The target was a Toprim domain-containing protein from Bacteroidales: MSFKGCIAPKAVTTIKRGADRLQIFEGFMDFLSWQTLNPSSTCDAIVLNSLALLPRIKEQIAGYREVESFLDNDDAGHKSFAVLKQMLPQIVDGAVRYREHKDLNEWLVAQSQLKCKQPLLPTTKRGIRR

The starting design was a 70-residue minibinder: QSEEEREMRRLFRLFAAYIDRQLSRLRRNGFISPEEAARIREESLDYLRRKAEKKGYSFMRSLFYFLFAQ

Predicted structure:
Amino acid sequence: MSFKGCIAPKAVTTIKRGADRLQIFEGFMDFLSWQTLNPSSTCDAIVLNSLALLPRIKEQIAGYREVESFLDNDDAGHKSFAVLKQMLPQIVDGAVRYREHKDLNEWLVAQSQLKCKQPLLPTTKRGIRR
Amino acid sequence: QSEEEREMRRLFRLFAAYIDRQLSRLRRNGFISPEEAARIREESLDYLRRKAEKKGYSFMRSLFYFLFAQ
Repeated sequence: MSFKGCIAPKAVTTIKRGADRLQIFEGFMDFLSWQTLNPSSTCDAIVLNSLALLPRIKEQIAGYREVESFLDNDDAGHKSFAVLKQMLPQIVDGAVRYREHKDLNEWLVAQSQLKCKQPLLPTTKRGIRR
Repeated sequence: QSEEEREMRRLFRLFAAYIDRQLSRLRRNGFISPEEAARIREESLDYLRRKAEKKGYSFMRSLFYFLFAQ
């Protein structure tokens, strides 16, 4: 019998840093990518691991001054944000940053490709060489 | 068999090392338990495999380069 077929109970992962701002992520790879982009961030974080766990964080998110979510731009993610908005009407939708992409990681790759395509140091930037 | 498949396998070893390093930091700081870290590791690699199937090698290399360069 394969242990890969056993489903362990999913739980919400909380990264407490003592902050008054919170960021909510759908999966752990979303959190890791965001953390890598923002290495100086001191925000607390929640990783849902399953959108079905949203009801479990209602009391927790109410204790923060600011809450921002980073869910996928698919039907499940949009429905889940609507649930979060009912729980906390002041929640900010971080997914607006990547409306044109399915998820945070697709957006980050697109952003990094733009940075790699920046032109070489322009001669005018170096100052006047004549 | 192909050069791209070999490069993808190499890339996934690098992804696993990156994930292990990040999970070790979270465990060291007391944010997650060893059992939770093992589950997260498996789920994260599964996510990456599914993304690779949908987006292909070029995307995965760009994602890793971004993550590793930090």

The site centred on the target's Phe28 and Met29. Binder helices 1 and 2 covered this hydrophobic patch, and helix 2 also made polar contacts with the target's Asp103, Asn105 and Glu106. Helix 3 lay against target residues including Thr36, Leu37, Leu108 and Val109.

All structures and outcomes were computed, not measured, with changes in binding taken from a structure prediction model's score for each interface. Each candidate added substitutions to the template, the best binder up to that point.

## Candidate 1

Arg39Lys in helix 2 and Leu63Ile in helix 3 together made predicted affinity much lower. Arg39 had skimmed the target's loop around Ala11, and lysine grazed only Ala11. Leu63 had rested on the target's Asn105 and Val109, whereas isoleucine kept only Val109. Both side chains covered less surface, but their effects could not be separated.

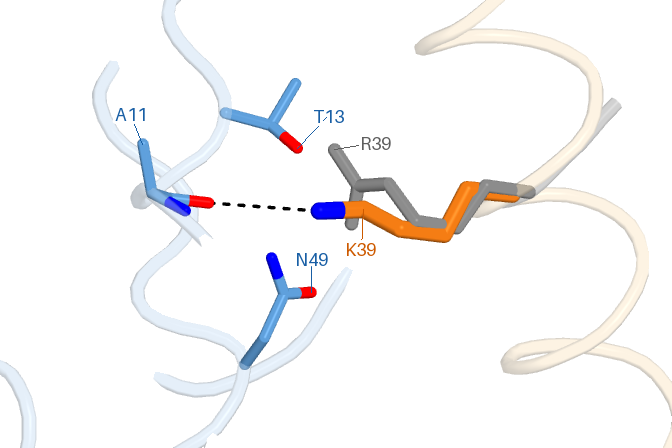
Arg39Lys near the target's Ala11, Thr13 and Asn49, with the old binder overlaid on the new pose, the old side chain gray, the new one orange and target residues blue. Each close-up shows one of several predicted models, with close polar atoms joined by dashes; the text counts only contacts that most of the models share.

## Candidate 2

Lys51His, in helix 2, was predicted to be very harmful. Lysine had formed salt bridges with the target's Asp103 and Glu106, while histidine made no lasting contact. Being shorter and mostly neutral, it was probably a poor partner for these acids.

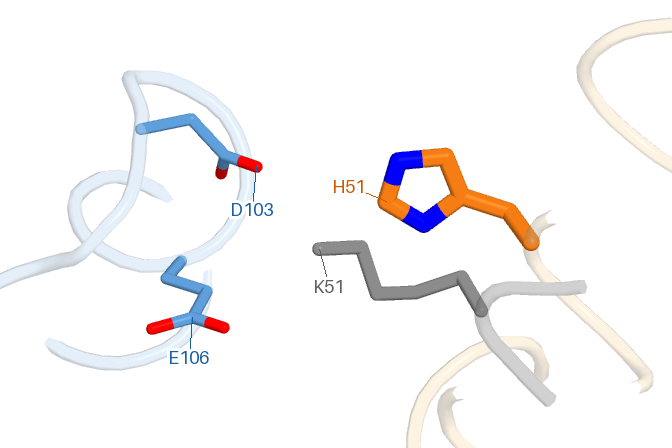
Lys51His with the target's Asp103 and Glu106.

## Candidate 3

Tyr47Phe with Lys51Arg, both in helix 2, was inferior by the score. Phenylalanine stayed against the target's Met29 but, lacking a hydroxyl, lost tyrosine's hydrogen bonds to Asp103 and Asn105. Arginine kept the salt bridge to the target's Asp103 and traded Glu106 for Asp72. Either disturbance could have been responsible.

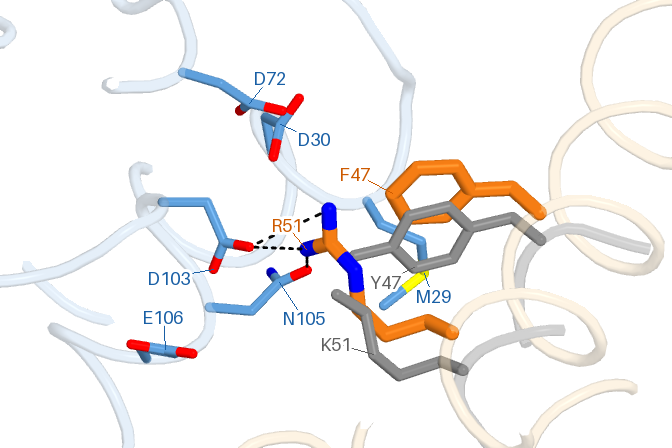
Tyr47Phe and Lys51Arg with target residues including Met29, Asp72, Asp103, Asn105 and Glu106.

## Candidate 4

Phe59Met, in helix 3, left the binder far less likely to bind, by the model. The ring had lain against the target's Glu106 and Val109, but methionine reached only Glu106. The binder's Lys55 also lost its salt bridge to Glu106, suggesting that the ring helped organize this region.

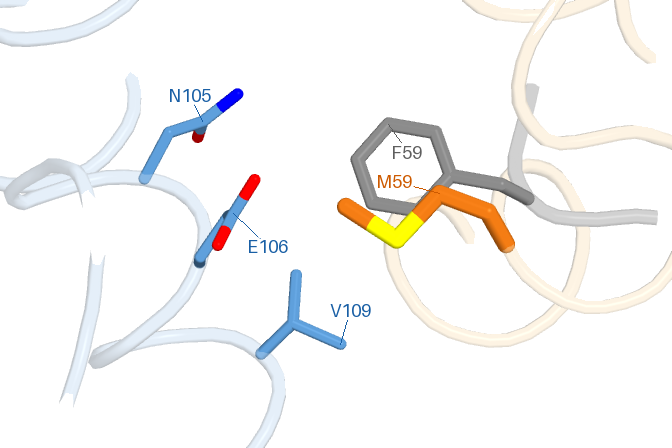
Phe59Met with the target's Asn105, Glu106 and Val109.

## Candidate 5

The predicted effect of Leu48Phe, in helix 2, was strongly negative. Leucine had nestled against the target's Met29, and phenylalanine found no consistent partner. The binder's Ile19 and Ser44 also lost Met29, although its Phe15 gained that contact. The ring was probably too bulky for this cluster.

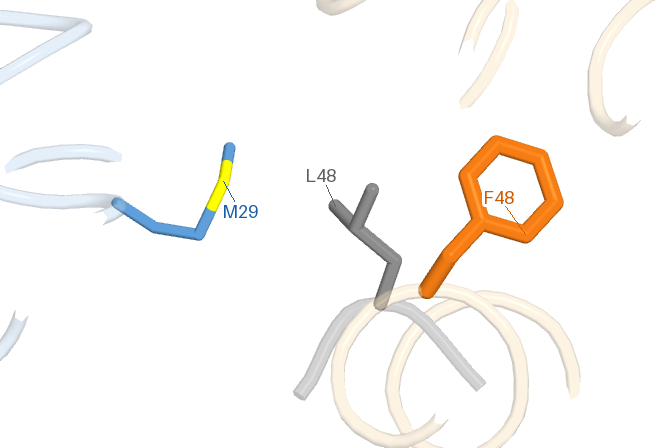
Leu48Phe with the target's Met29.

## Candidate 6

Glu42Arg, in helix 2, was predicted to be harmless, though no help either. Glutamate had only brushed the target's Lys4, and arginine made no persistent contact. Tolerance of a charge reversal suggested a peripheral position. The template was unchanged.

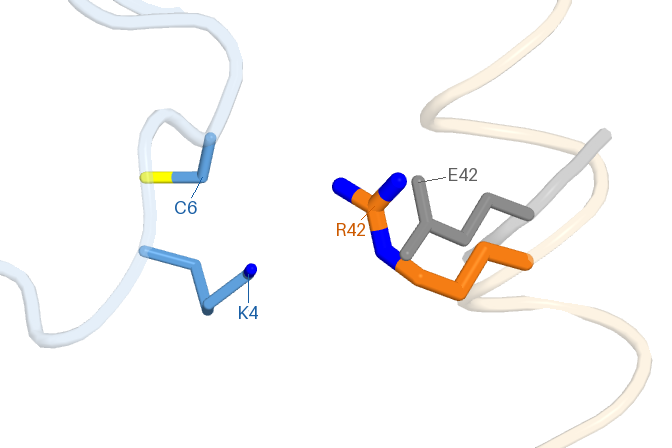
Glu42Arg with the target's Lys4 and Cys6.

## Candidate 7

With Phe59Leu in helix 3, predicted affinity was far lower. Leucine retained the contacts with the target's Glu106 and Val109, yet the binder shifted and its Tyr18 lost a hydrogen bond to the target's Thr36. Taken with the methionine result, this implied that the ring's size or flat shape mattered beyond hydrophobicity.

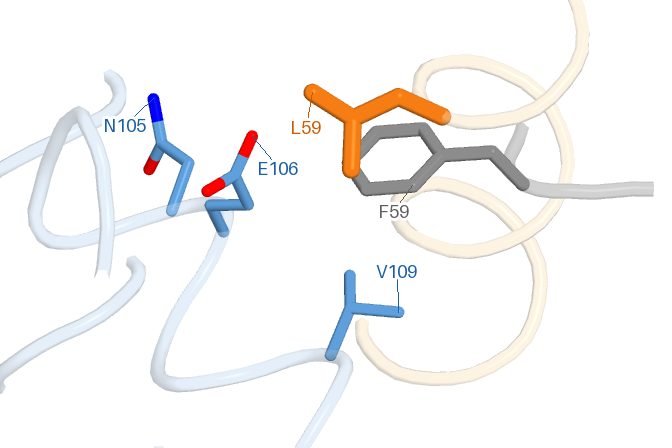
Phe59Leu with the target's Asn105, Glu106 and Val109.

## Candidate 8

Glu36Lys and Lys55Glu, both in helix 2, gave a candidate far inferior by the score. Glu36 had hydrogen-bonded to the target's Thr13; lysine leaned on Thr13 and bonded to the Val12 backbone instead. At position 55, a salt bridge to the target's Glu106 gave way to neighbouring negative charges. Repulsion was a plausible cause, though neither substitution was tested alone.

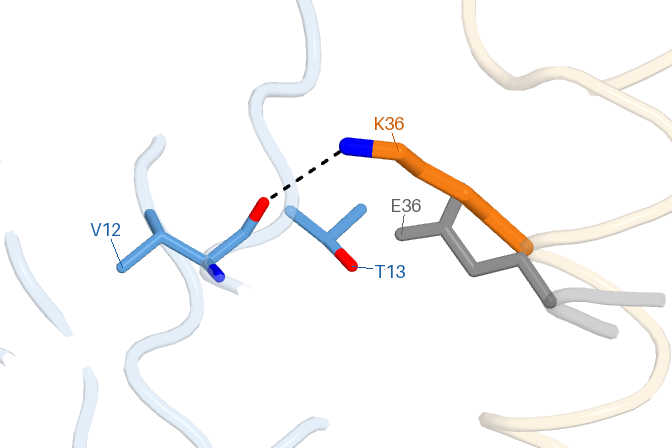
Glu36Lys with the target's Val12 and Thr13.

## Candidate 9

Leu26Val, in helix 1, left predicted affinity about the same. The shorter valine held the target's Ile15 but no longer reached Phe28, and the binder's Lys55 lost its salt bridge to the target's Glu106. Neither contact appeared essential here. The template kept leucine.

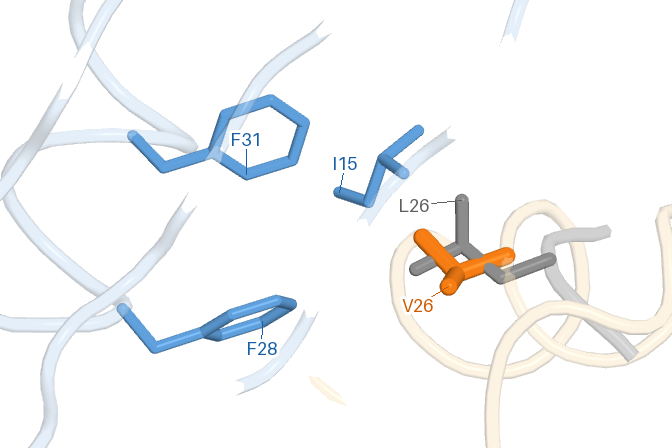
Leu26Val with the target's Ile15, Phe28 and Phe31.

## Candidate 10

Glu35Arg in helix 2 with Leu63Gln in helix 3 was superior by the score and became the template. Glu35 had lacked a stable partner, and arginine merely grazed the target's Ala8. Glutamine preserved leucine's contact with the target's Val109 while hydrogen-bonding to Asn105, which leucine had only touched. Pairing an amide with an amide offered the likelier explanation, but the substitutions were not separated.

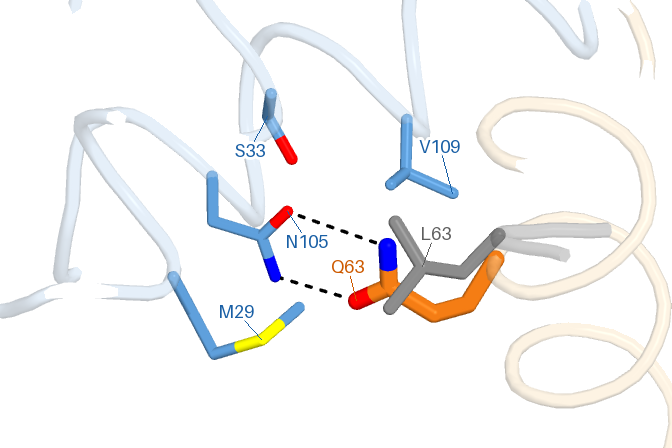
Leu63Gln with the target's Met29, Ser33, Asn105 and Val109.

## Candidate 11

Glu43Asn in helix 2 and Phe66Leu in helix 3 were jointly predicted to be very harmful. Glu43 had formed a salt bridge with the target's Lys10, which neutral asparagine only skimmed. Phe66 had spanned the target's Ser33, Thr36, Leu37, Leu108 and Ser112, while leucine kept only Leu108. This candidate alone could not show which loss mattered.

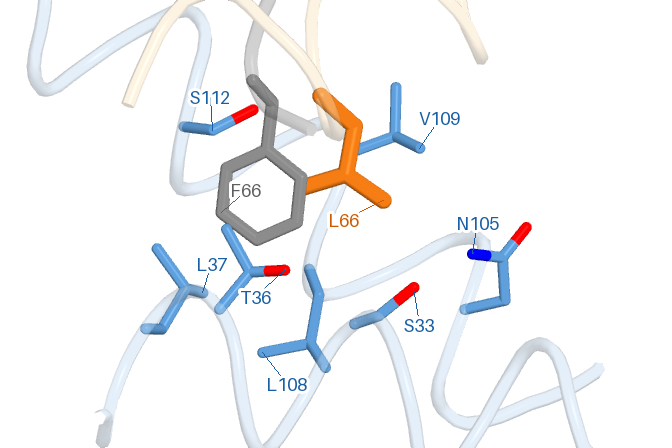
Phe66Leu with target residues including Ser33, Thr36, Leu37, Leu108 and Ser112.

## Candidate 12

Ile40Ser, in helix 2, made the design less likely to bind, by the model. Serine still touched the target's Phe28, but the binder moved and its Phe31 lost the target's Ile15. A small polar side chain probably supported the aromatic ring less well than isoleucine had.

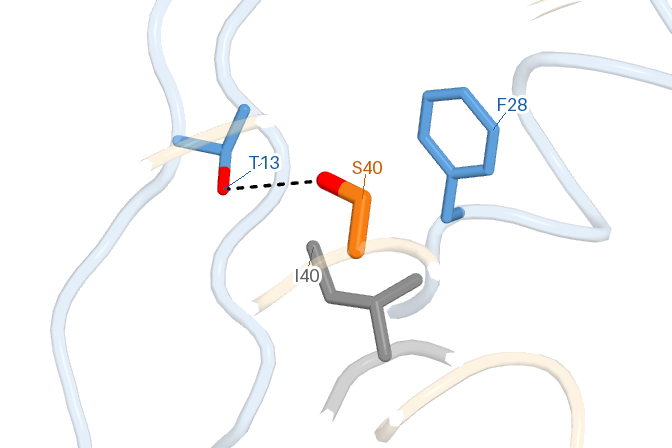
Ile40Ser with the target's Thr13 and Phe28.

## Candidate 13

Ser62His and Gln63His, both in helix 3, had a strongly negative predicted effect. His62 reproduced serine's packing and hydrogen bond with the target's Gln113. His63 stayed on the target's Val109 but lost glutamine's hydrogen bond to Asn105. That loss may have mattered, although the extra bulk at position 62 could also have contributed.

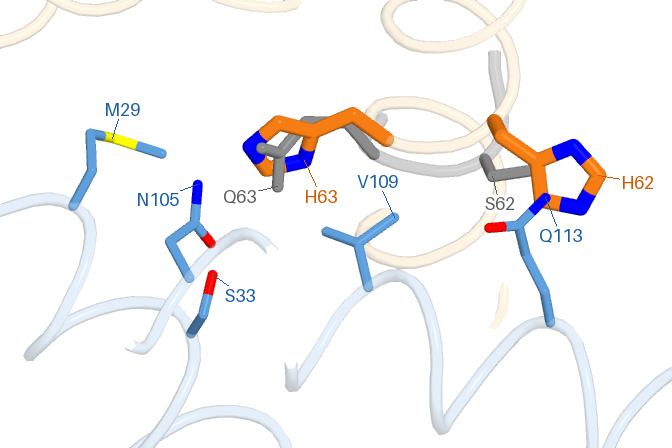
Ser62His and Gln63His with the target's Met29, Ser33, Asn105, Val109 and Gln113.

## Candidate 14

Tyr47Arg, in helix 2, was far inferior by the score. Tyrosine had pressed against the target's Met29 and Asn105 and hydrogen-bonded to Asp103 and Asn105. Arginine held none of these, the binder shifted, and its Lys51 and Lys55 lost contacts with the target's Glu106. Despite the nearby acids, a flexible cation evidently could not replace a ring tipped with a hydroxyl.

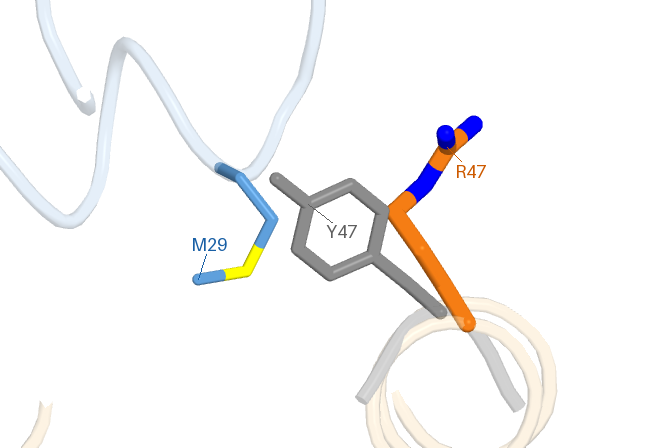
Tyr47Arg with the target's Met29, the old binder overlaid on the new pose.

## Candidate 15

Phe66Leu alone, in helix 3, gave higher predicted affinity and was carried into the template. Leucine kept the ring's contacts with the target's Ser33, Thr36, Leu37 and Leu108, exchanging Ser112 for Val109. The binder's Gln63 gained a hydrogen bond to the target's Ser33, so the smaller residue may have let helix 3 settle more snugly. Candidate 11 had differed only by Glu43Asn, which implicated that substitution in its result.

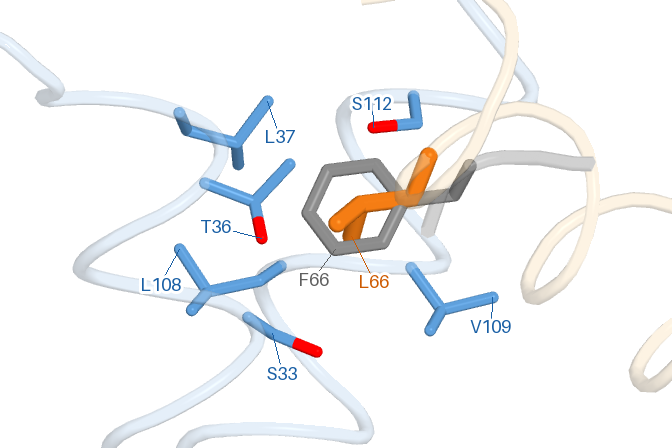
Phe66Leu with the target's Ser33, Thr36, Leu37, Leu108, Val109 and Ser112.

## Candidate 16

Leu26Phe in helix 1 with Arg35Tyr in helix 2 was much less likely to bind, by the model. Phenylalanine added the target's Phe31 to leucine's partners, Ile15 and Phe28, and tyrosine sat against the target's Ala8, which arginine had only brushed. Elsewhere, the binder's Ile19 and Leu66 lost the target's Met29 and Thr36, respectively. The local gains did not explain the drop, and neither substitution was isolated.

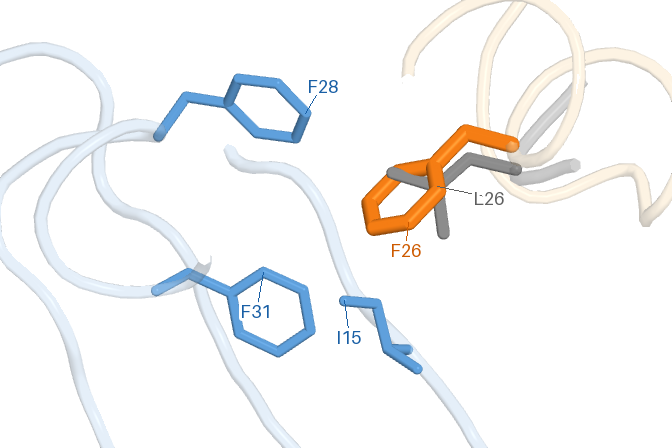
Leu26Phe with the target's Ile15, Phe28 and Phe31.

## The resulting design

Candidate 15 was the best overall, carrying Glu35Arg, Leu63Gln and Phe66Leu. It was far superior to the start by the score, and its predicted interface was confident.

Its sequence was: QSEEEREMRRLFRLFAAYIDRQLSRLRRNGFISPREAARIREESLDYLRRKAEKKGYSFMRSQFYLLFAQ

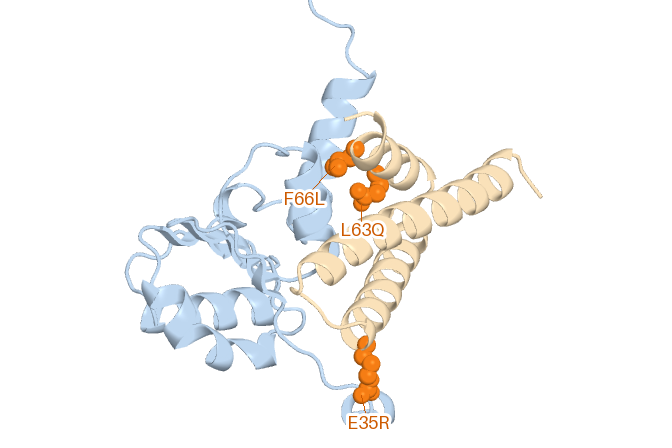
The whole final complex, with the target pale blue, the binder pale orange and side chains differing from the start as orange spheres.

## What the target wanted

Around the target's Phe28 and Met29, the predictions favored aliphatic side chains of moderate size at binder positions 40 and 48, with Tyr47 linking that patch to the target's Asp103 and Asn105. They favored Lys51 facing the target's Asp103 and Glu106 and, less directly, Glu43 facing its Lys10. On binder helix 3, they preferred phenylalanine at 59 and leucine at 66. Glutamine at 63, hydrogen-bonding to the target's Ser33 and Asn105, also looked favorable, although it was introduced together with Arg35.

The predictions argued against serine at binder position 40, asparagine at 43, arginine at 47, phenylalanine at 48, histidine at 51, and methionine or leucine at 59. An acid at 55, beside the target's Glu106, was suspect on paired evidence only. Arginine at 42 and valine at 26 were tolerated without predicted benefit.